A tryptophan in a loop of the target, a DUF192 domain-containing protein, lies at the heart of this site, and all three CDRs of the starting nanobody touch it.

Target sequence: MKKIKIKTDNIEFEAFYFKNIFELSKGLMFYRNGNALFEFKKEGNYKIWTLFMRFPIDLIFLKNMKIINIIKNVKPISLNPCTWKIYSNKEKYNYLLELDSRKKISEKLEIAQILKIKNYE

Starting nanobody: QVQLVESGGGLVQTGGSLRLSCAASGRTSSIKFMGWFRQAPGKEREFVSSIVNIGGRPFYANSVKGRFTISRDNAKNTVYLQMNSLKAEDTAVYYCAAAIFFFRVIFYEEGYLYWGQGTQVTVSS

In silico complex, binder last:
């Protein structure tokens, strides 16, 4: 399981980098914290739910590492029916960035911003 | 090990209906999602619909929402796809697929480890 650094002009943060089928299937299920970048082989209108998540996340939808939408403070699925929502983006995307909402990293991100991956810093 | 067998494909006129069935056998207790993908000639395989075994919650691609209904008979380990108001664009080979893991990203084809052989659906005007 690989960690990377993601960088903008203003901030830098760590994330898991998920590419293979097992990583993409599970994501951050059962984790107590963390950020993750999902890389899909093709663009799609993938739907996200928070099954077995333990903390709230922000969903950052990316097309070729350009932010096209942000949905903040998505709660883990619980007995409360309001948490059973399915999340997606109308425009197709090929990357998904999940951020721990409690860290407030998404407050420093903007639509149209391009994110950079730094493996060797 | 899971085997999937589709049935119910065929030729139908625009506006018509078909009902596809997918019977699962083998280690069916391990199945978490069952669903349908389709592939038209010269196109990539695309998600159509799936259903979660826990609670029976369905999911639909936008292109079929409102026209297609997925359902499951747990006693028979069979899923059904009721296809109404069929269009020429629905012409494709329809594949049943099963996933044995719960996953967070719905419609991701690579999360489905078991596949049927496919059944042809042809919609003519």
């Amino acid at each position: 399981m690989k960690k990377i650094k993601i960088k903008t002009d203003n901030i830098e943060f760590e994330a898991f980098y998920f590419k293979n089928i097992f990583e993409l299937s599970k994501g951050l299920m059962f984790y107590r914290n963390g950020n993750a970048l999902f890389e899909f082989k093709k663009e799609g209108n993938y739907k996200i739910w928070t099954l077995f998540m333990r903390f709230p996340i922000d969903l950052i939808f990316l097309k070729n590492m350009k932010i096209i939408n942000i949905i903040k403070n998505v709660k883990p699925i619980s007995l409360n029916p309001c948490t059973w929502k399915i999340y997606s983006n109308k425009e197709k995307y090929n990357y998904l960035l999940e951020l721990d909402s409690r860290k407030k990293i998404s407050e420093k991100l903007e639509i149209a911003q391009i994110l950079k991956i730094k493996n060797y810093e | 090990q899971v085997q999937l067998v589709e049935s119910g494909g065929g030729l139908v006129q625009t506006g018509g209906s078909l009902r596809l069935s997918c019977a699962a056998s083998g280690r069916t207790s391990s199945i978490k999602f069952m669903g349908w993908f389709r592939q038209a000639p010269g196109k990539e395989r695309e998600f159509v619909s799936s259903i979660v075994n826990i609670g029976g919650r369905p999911f639909y691609a936008n292109s079929v929402k409102g026209r297609f209904t997925i359902s499951r008979d747990n006693a028979k380990n069979t899923v059904y796809l009721q296809m109404n108001s069929l269009k020429a664009e629905d012409t494709a080979v329809y594949y049943c697929a099963a996933a044995i893991f719960f996953f967070r990203v719905i419609f991701y084809e690579e999360g489905y480890l078991y596949w049927g052989q496919g059944t042809q659906v042809t919609v003519s005007s």

Nothing here is measured: structures are predicted, and each effect is judged by a computed interface score. Numbering is sequential along each chain and follows no antibody scheme.

The tryptophan is target W49. Binder CDR3 hydrogen-bonds to the backbone of its loop and also covers a hydrophobic patch around target F38, F40 and Y46. Each candidate mutates the reference, the best nanobody so far, and is compared with it.

We begin with F101L and L113S in CDR3, which leave predicted affinity about the same. Leucine keeps the phenylalanine's contact with target F22 and adds S25, while serine gives up a glancing touch on target I21. Neither original side chain seems essential, and the starting design remains the reference.

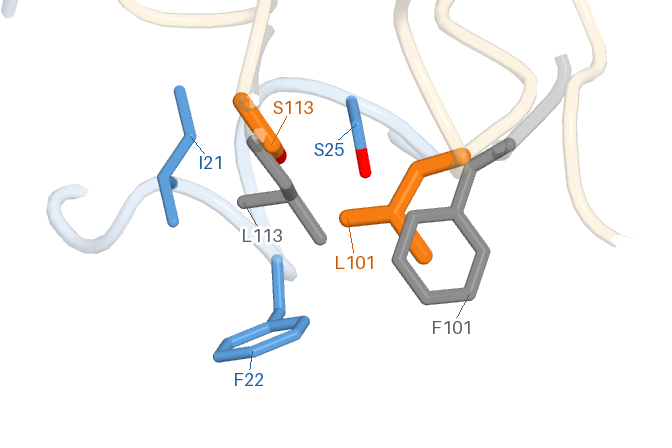
F101L and L113S beside target I21, F22 and S25, with old side chains gray, new ones orange and target residues blue. The close-ups each come from a single predicted structure, whose polar contacts are dashed; some don't hold up in repeat predictions, and the text doesn't count them.

Pairing F101W with I106F is predicted to impair binding. In the reference, binder I106 lies against target K47 and W49 and shares a backbone hydrogen bond with K47. The candidate cannot be placed reliably. Crowding by the larger rings is plausible, but neither mutation can be blamed alone.

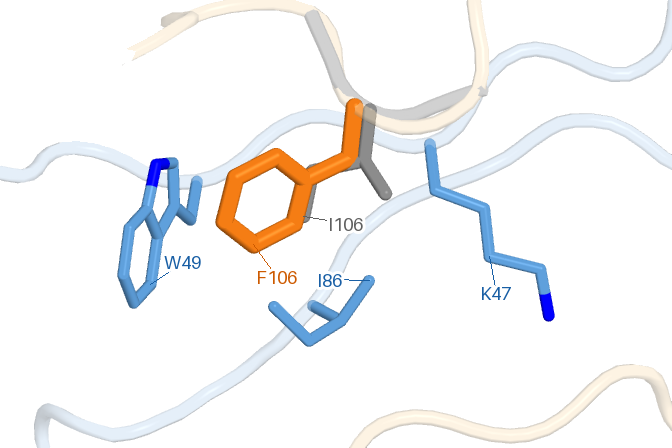
I106F with target K47, W49 and I86.

F101D with Y108N is inferior by the score. Small polar groups replace two CDR3 rings, one resting on target F22 and the other on target L24, F40 and Y46. The modelled pose is uncertain, so lost hydrophobic packing is only an inference.

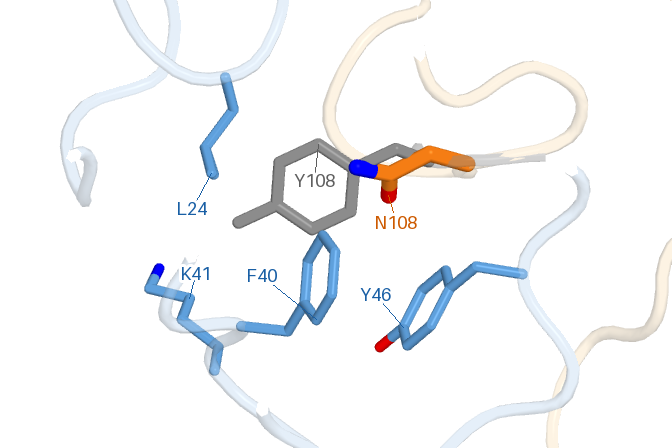
Y108N among target L24, F40, K41 and Y46.

With R104N and F107W in CDR3, predicted affinity is lower. Binder R104 normally lies along target M29, T50 and M53 and forms a salt bridge with E98, while binder F107 leans on target K47. Short, neutral asparagine cannot make that bridge, although without a trustworthy pose or separate tests, the tryptophan may share the blame.

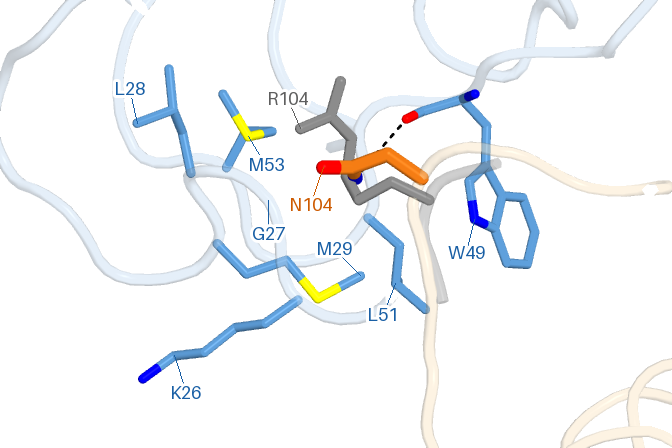
R104N near target M29, W49, L51 and M53.

The charge reversals R104E and E110R are predicted to impair binding. Both original CDR3 residues form salt bridges, R104 with target E98 and E110 with target K41. No dependable pose emerges, but the old arrangement would now bring like charges together at both places.

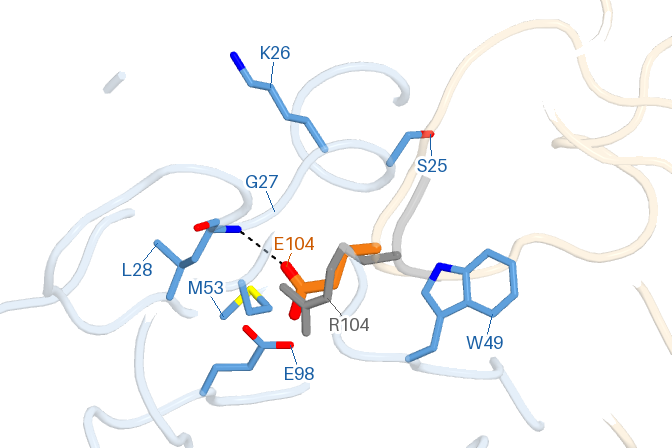
R104E near target W49, M53 and E98.

F102S, on its own, gives lower predicted affinity. This CDR3 phenylalanine covers target L51 and F52, and with serine the model no longer settles on a pose. That nonpolar pair probably needs a substantial hydrophobic partner.

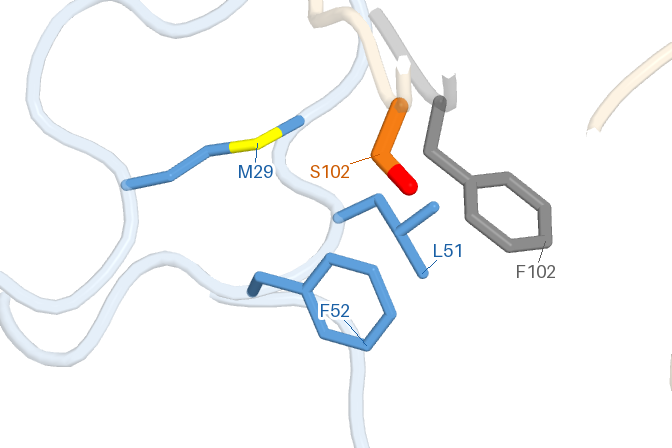
F102S beside target M29, L51 and F52.

Next is G111L in CDR3, and predicted affinity is much higher. Glycine only grazes target I21 and S25, whereas leucine packs against I21 and L24, apparently covering hydrophobic surface left unused. Elsewhere, binder N62 gains a hydrogen bond to target K47, binder F107 meets target Y46, and binder R104 gains target L51 while losing its backbone bond with S25. This candidate becomes the reference.

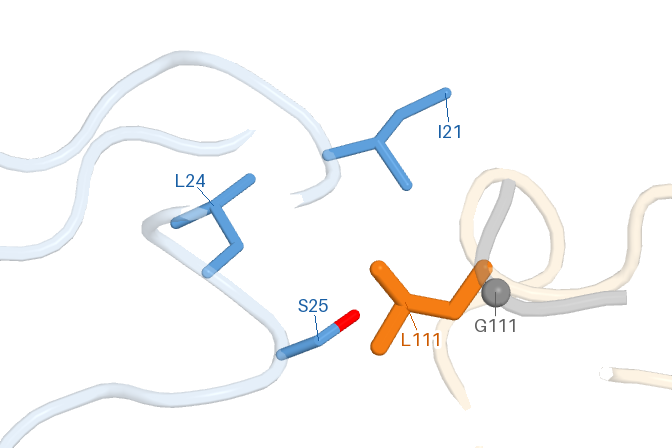
G111L with target I21, L24 and S25.

In CDR2, V52W is inferior by the score. Valine touches target W49; tryptophan keeps that contact and reaches target L51 too. The contacts do not explain the decline, a reminder that touching more residues need not help.

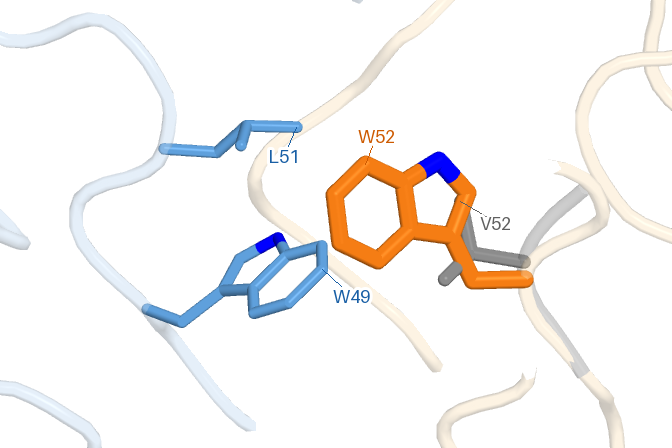
V52W beside target W49 and L51.

V105I, in CDR3, is predicted to improve binding and is carried forward. Both side chains sit against target F38, F40 and Y46. Isoleucine loses target I48, while binder I54 gains contact with target F52. The extra carbon may fill the aromatic patch more snugly, though the contacts alone do not establish this.

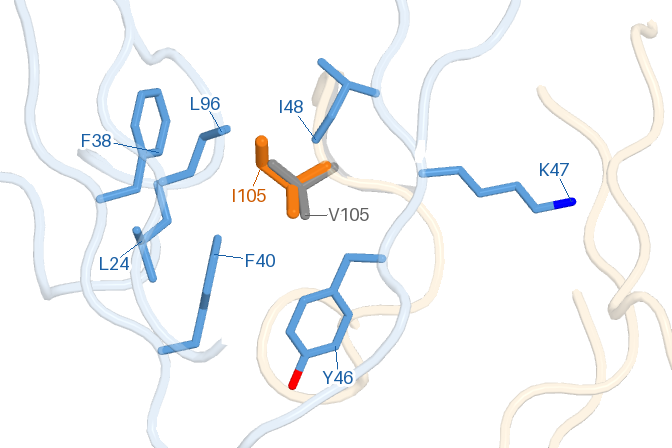
V105I among target F38, F40, Y46 and I48.

With L111W, predicted affinity is much lower. Tryptophan retains target I21 and L24 and adds S25. However, binder F101 leaves target F22, and binder R104 loses its packing against target W49 and L51 as its backbone bond with S25 returns. The bulky ring seems to fit at the expense of the rest of CDR3.

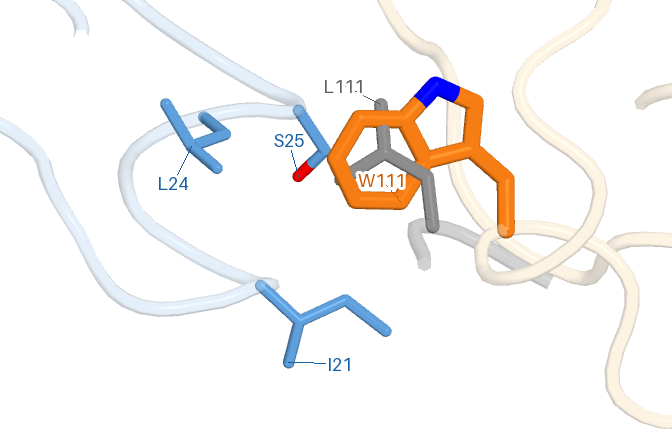
L111W with target I21, L24 and S25.

The candidate carrying F102P and F103L is inferior by the score. Proline touches target M29 instead of L51 and F52, while leucine preserves the contact with target S25 and the backbone hydrogen bond to W49. Binder F33, I54 and N62 lose contacts, and gains that include a salt bridge from binder E109 to target K42 do not compensate. Given the serine result, losing the ring at 102 is the likelier cause, but it is not isolated here.

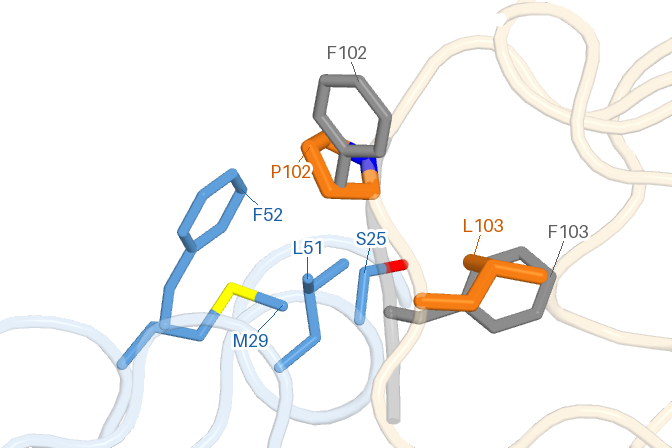
F102P and F103L near target S25, M29, L51 and F52.

R57F in CDR2 is predicted to impair binding severely. Arginine stretches across target W49 and I86 and hydrogen-bonds to the backbone of W84. Phenylalanine touches only W84, and binder I54, N62 and R104 also lose contacts. This position appears to reward a long side chain ending in a hydrogen-bond donor.

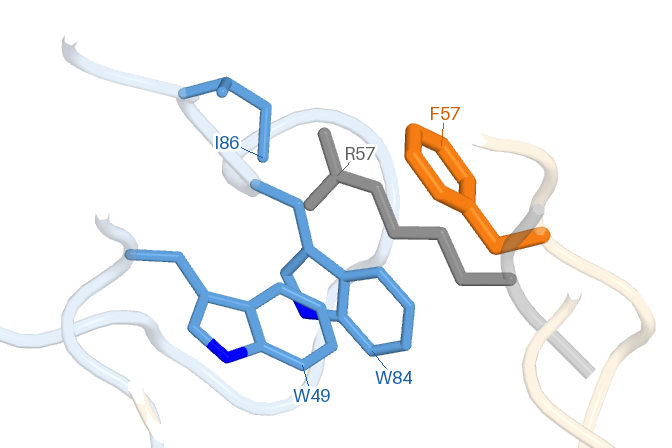
R57F with target W49, W84 and I86.

Trimming two isoleucines, I54V in CDR2 and I106V in CDR3, lowers predicted affinity. Binder V54 no longer reaches target F52. Binder V106 keeps target W49 and the backbone bond with K47, but stops packing against that lysine. Either loss of reach could matter.

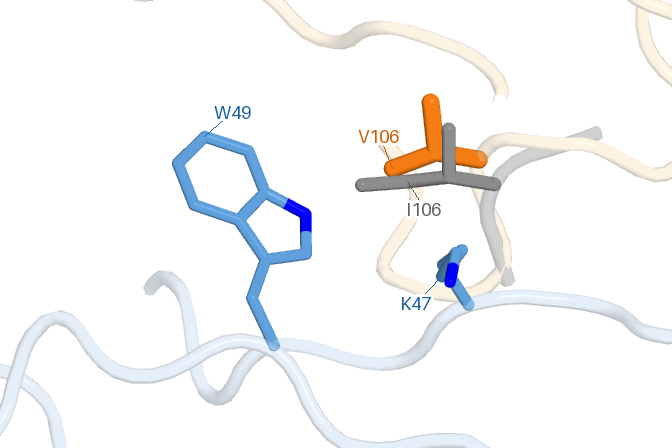
I106V beside target K47 and W49.

I105P is far inferior by the score. Of target F38, F40 and Y46, proline retains only F40, and binder I54, R104 and L111 lose contacts as well. Proline restricts the backbone, so it probably distorts the loop besides underfilling the patch.

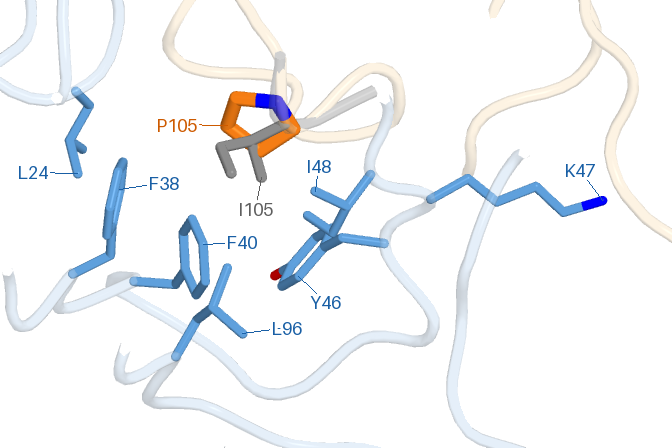
I105P among target F38, F40, Y46 and I48.

Together, F107N and L113Q in CDR3 give higher predicted affinity, and both enter the reference. Asparagine keeps the phenylalanine's contacts with target Y46 and K47 and adds hydrogen bonds to the backbone of N45 and K47. Glutamine rests on target I21, as leucine does by this stage, and binder I106 gains target I86. An amide suits exposed backbone, making the new bonds an attractive explanation, but neither mutation is tested alone.

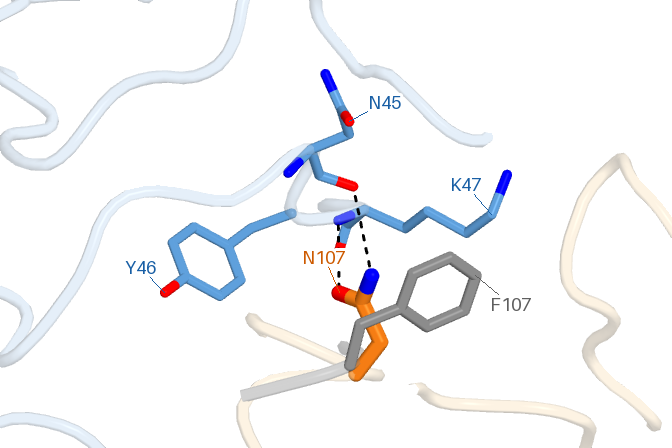
F107N alongside target N45, Y46 and K47.

In CDR1, F33D is predicted to impair binding greatly. Phenylalanine lies against target W49, whereas aspartate makes no lasting contact. Binder R57 and I106 also lose target I86, and binder N107 stops packing against target K47, despite new contacts from binder Y60 and I105. A small charged group is presumably a poor substitute for a ring beside the indole.

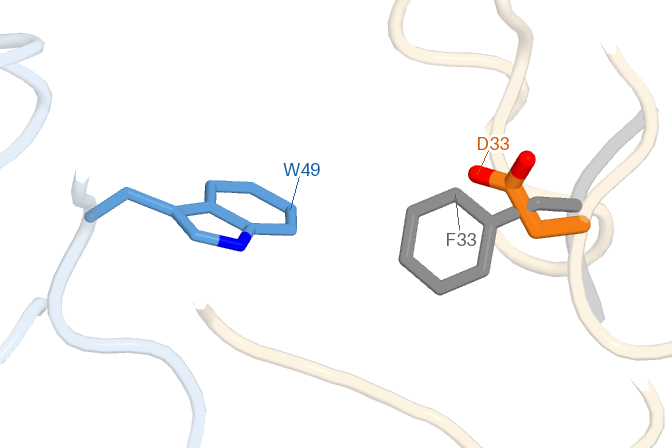
F33D beside target W49.

The best design overall carries V105I, F107N, G111L and L113Q. Its predicted affinity is much higher than that of the start, and its interface is modelled with confidence.

Final nanobody: QVQLVESGGGLVQTGGSLRLSCAASGRTSSIKFMGWFRQAPGKEREFVSSIVNIGGRPFYANSVKGRFTISRDNAKNTVYLQMNSLKAEDTAVYYCAAAIFFFRIINYEELYQYWGQGTQVTVSS

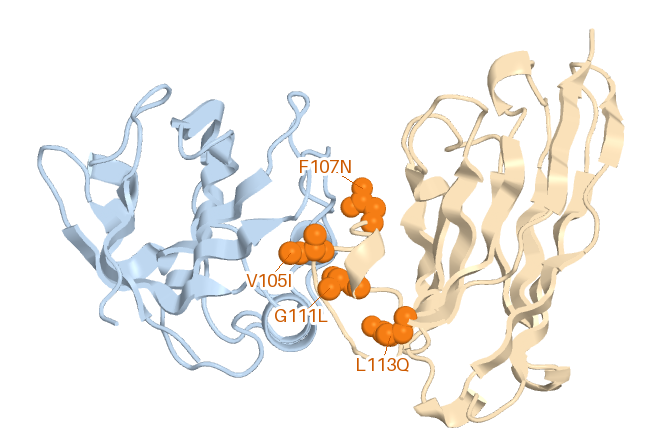
The final complex, with the target pale blue, the binder pale orange and side chains that differ from the start as orange spheres.

What does this target want? The predictions favor surrounding target W49 with an aromatic ring at binder position 33, a compact valine at 52 and an arginine at 57 that also reaches the backbone of target W84. In CDR3, they favor phenylalanine at 102 for target L51 and F52, isoleucine at 105 for the aromatic patch, and leucine at 111 for target I21 and L24.

Paired mutations lend more tentative support to binder R104 and E110 opposite target E98 and K41, isoleucines at binder positions 54 and 106, tyrosine at 108, and a hydrogen-bonding amide at 107. Binder positions 101 and 113 appear to tolerate some change. The predictions argue against tryptophan at 52 or 111, proline in the middle of CDR3, reversed charges at the salt bridges, and small polar residues in place of the rings at 33 and 102.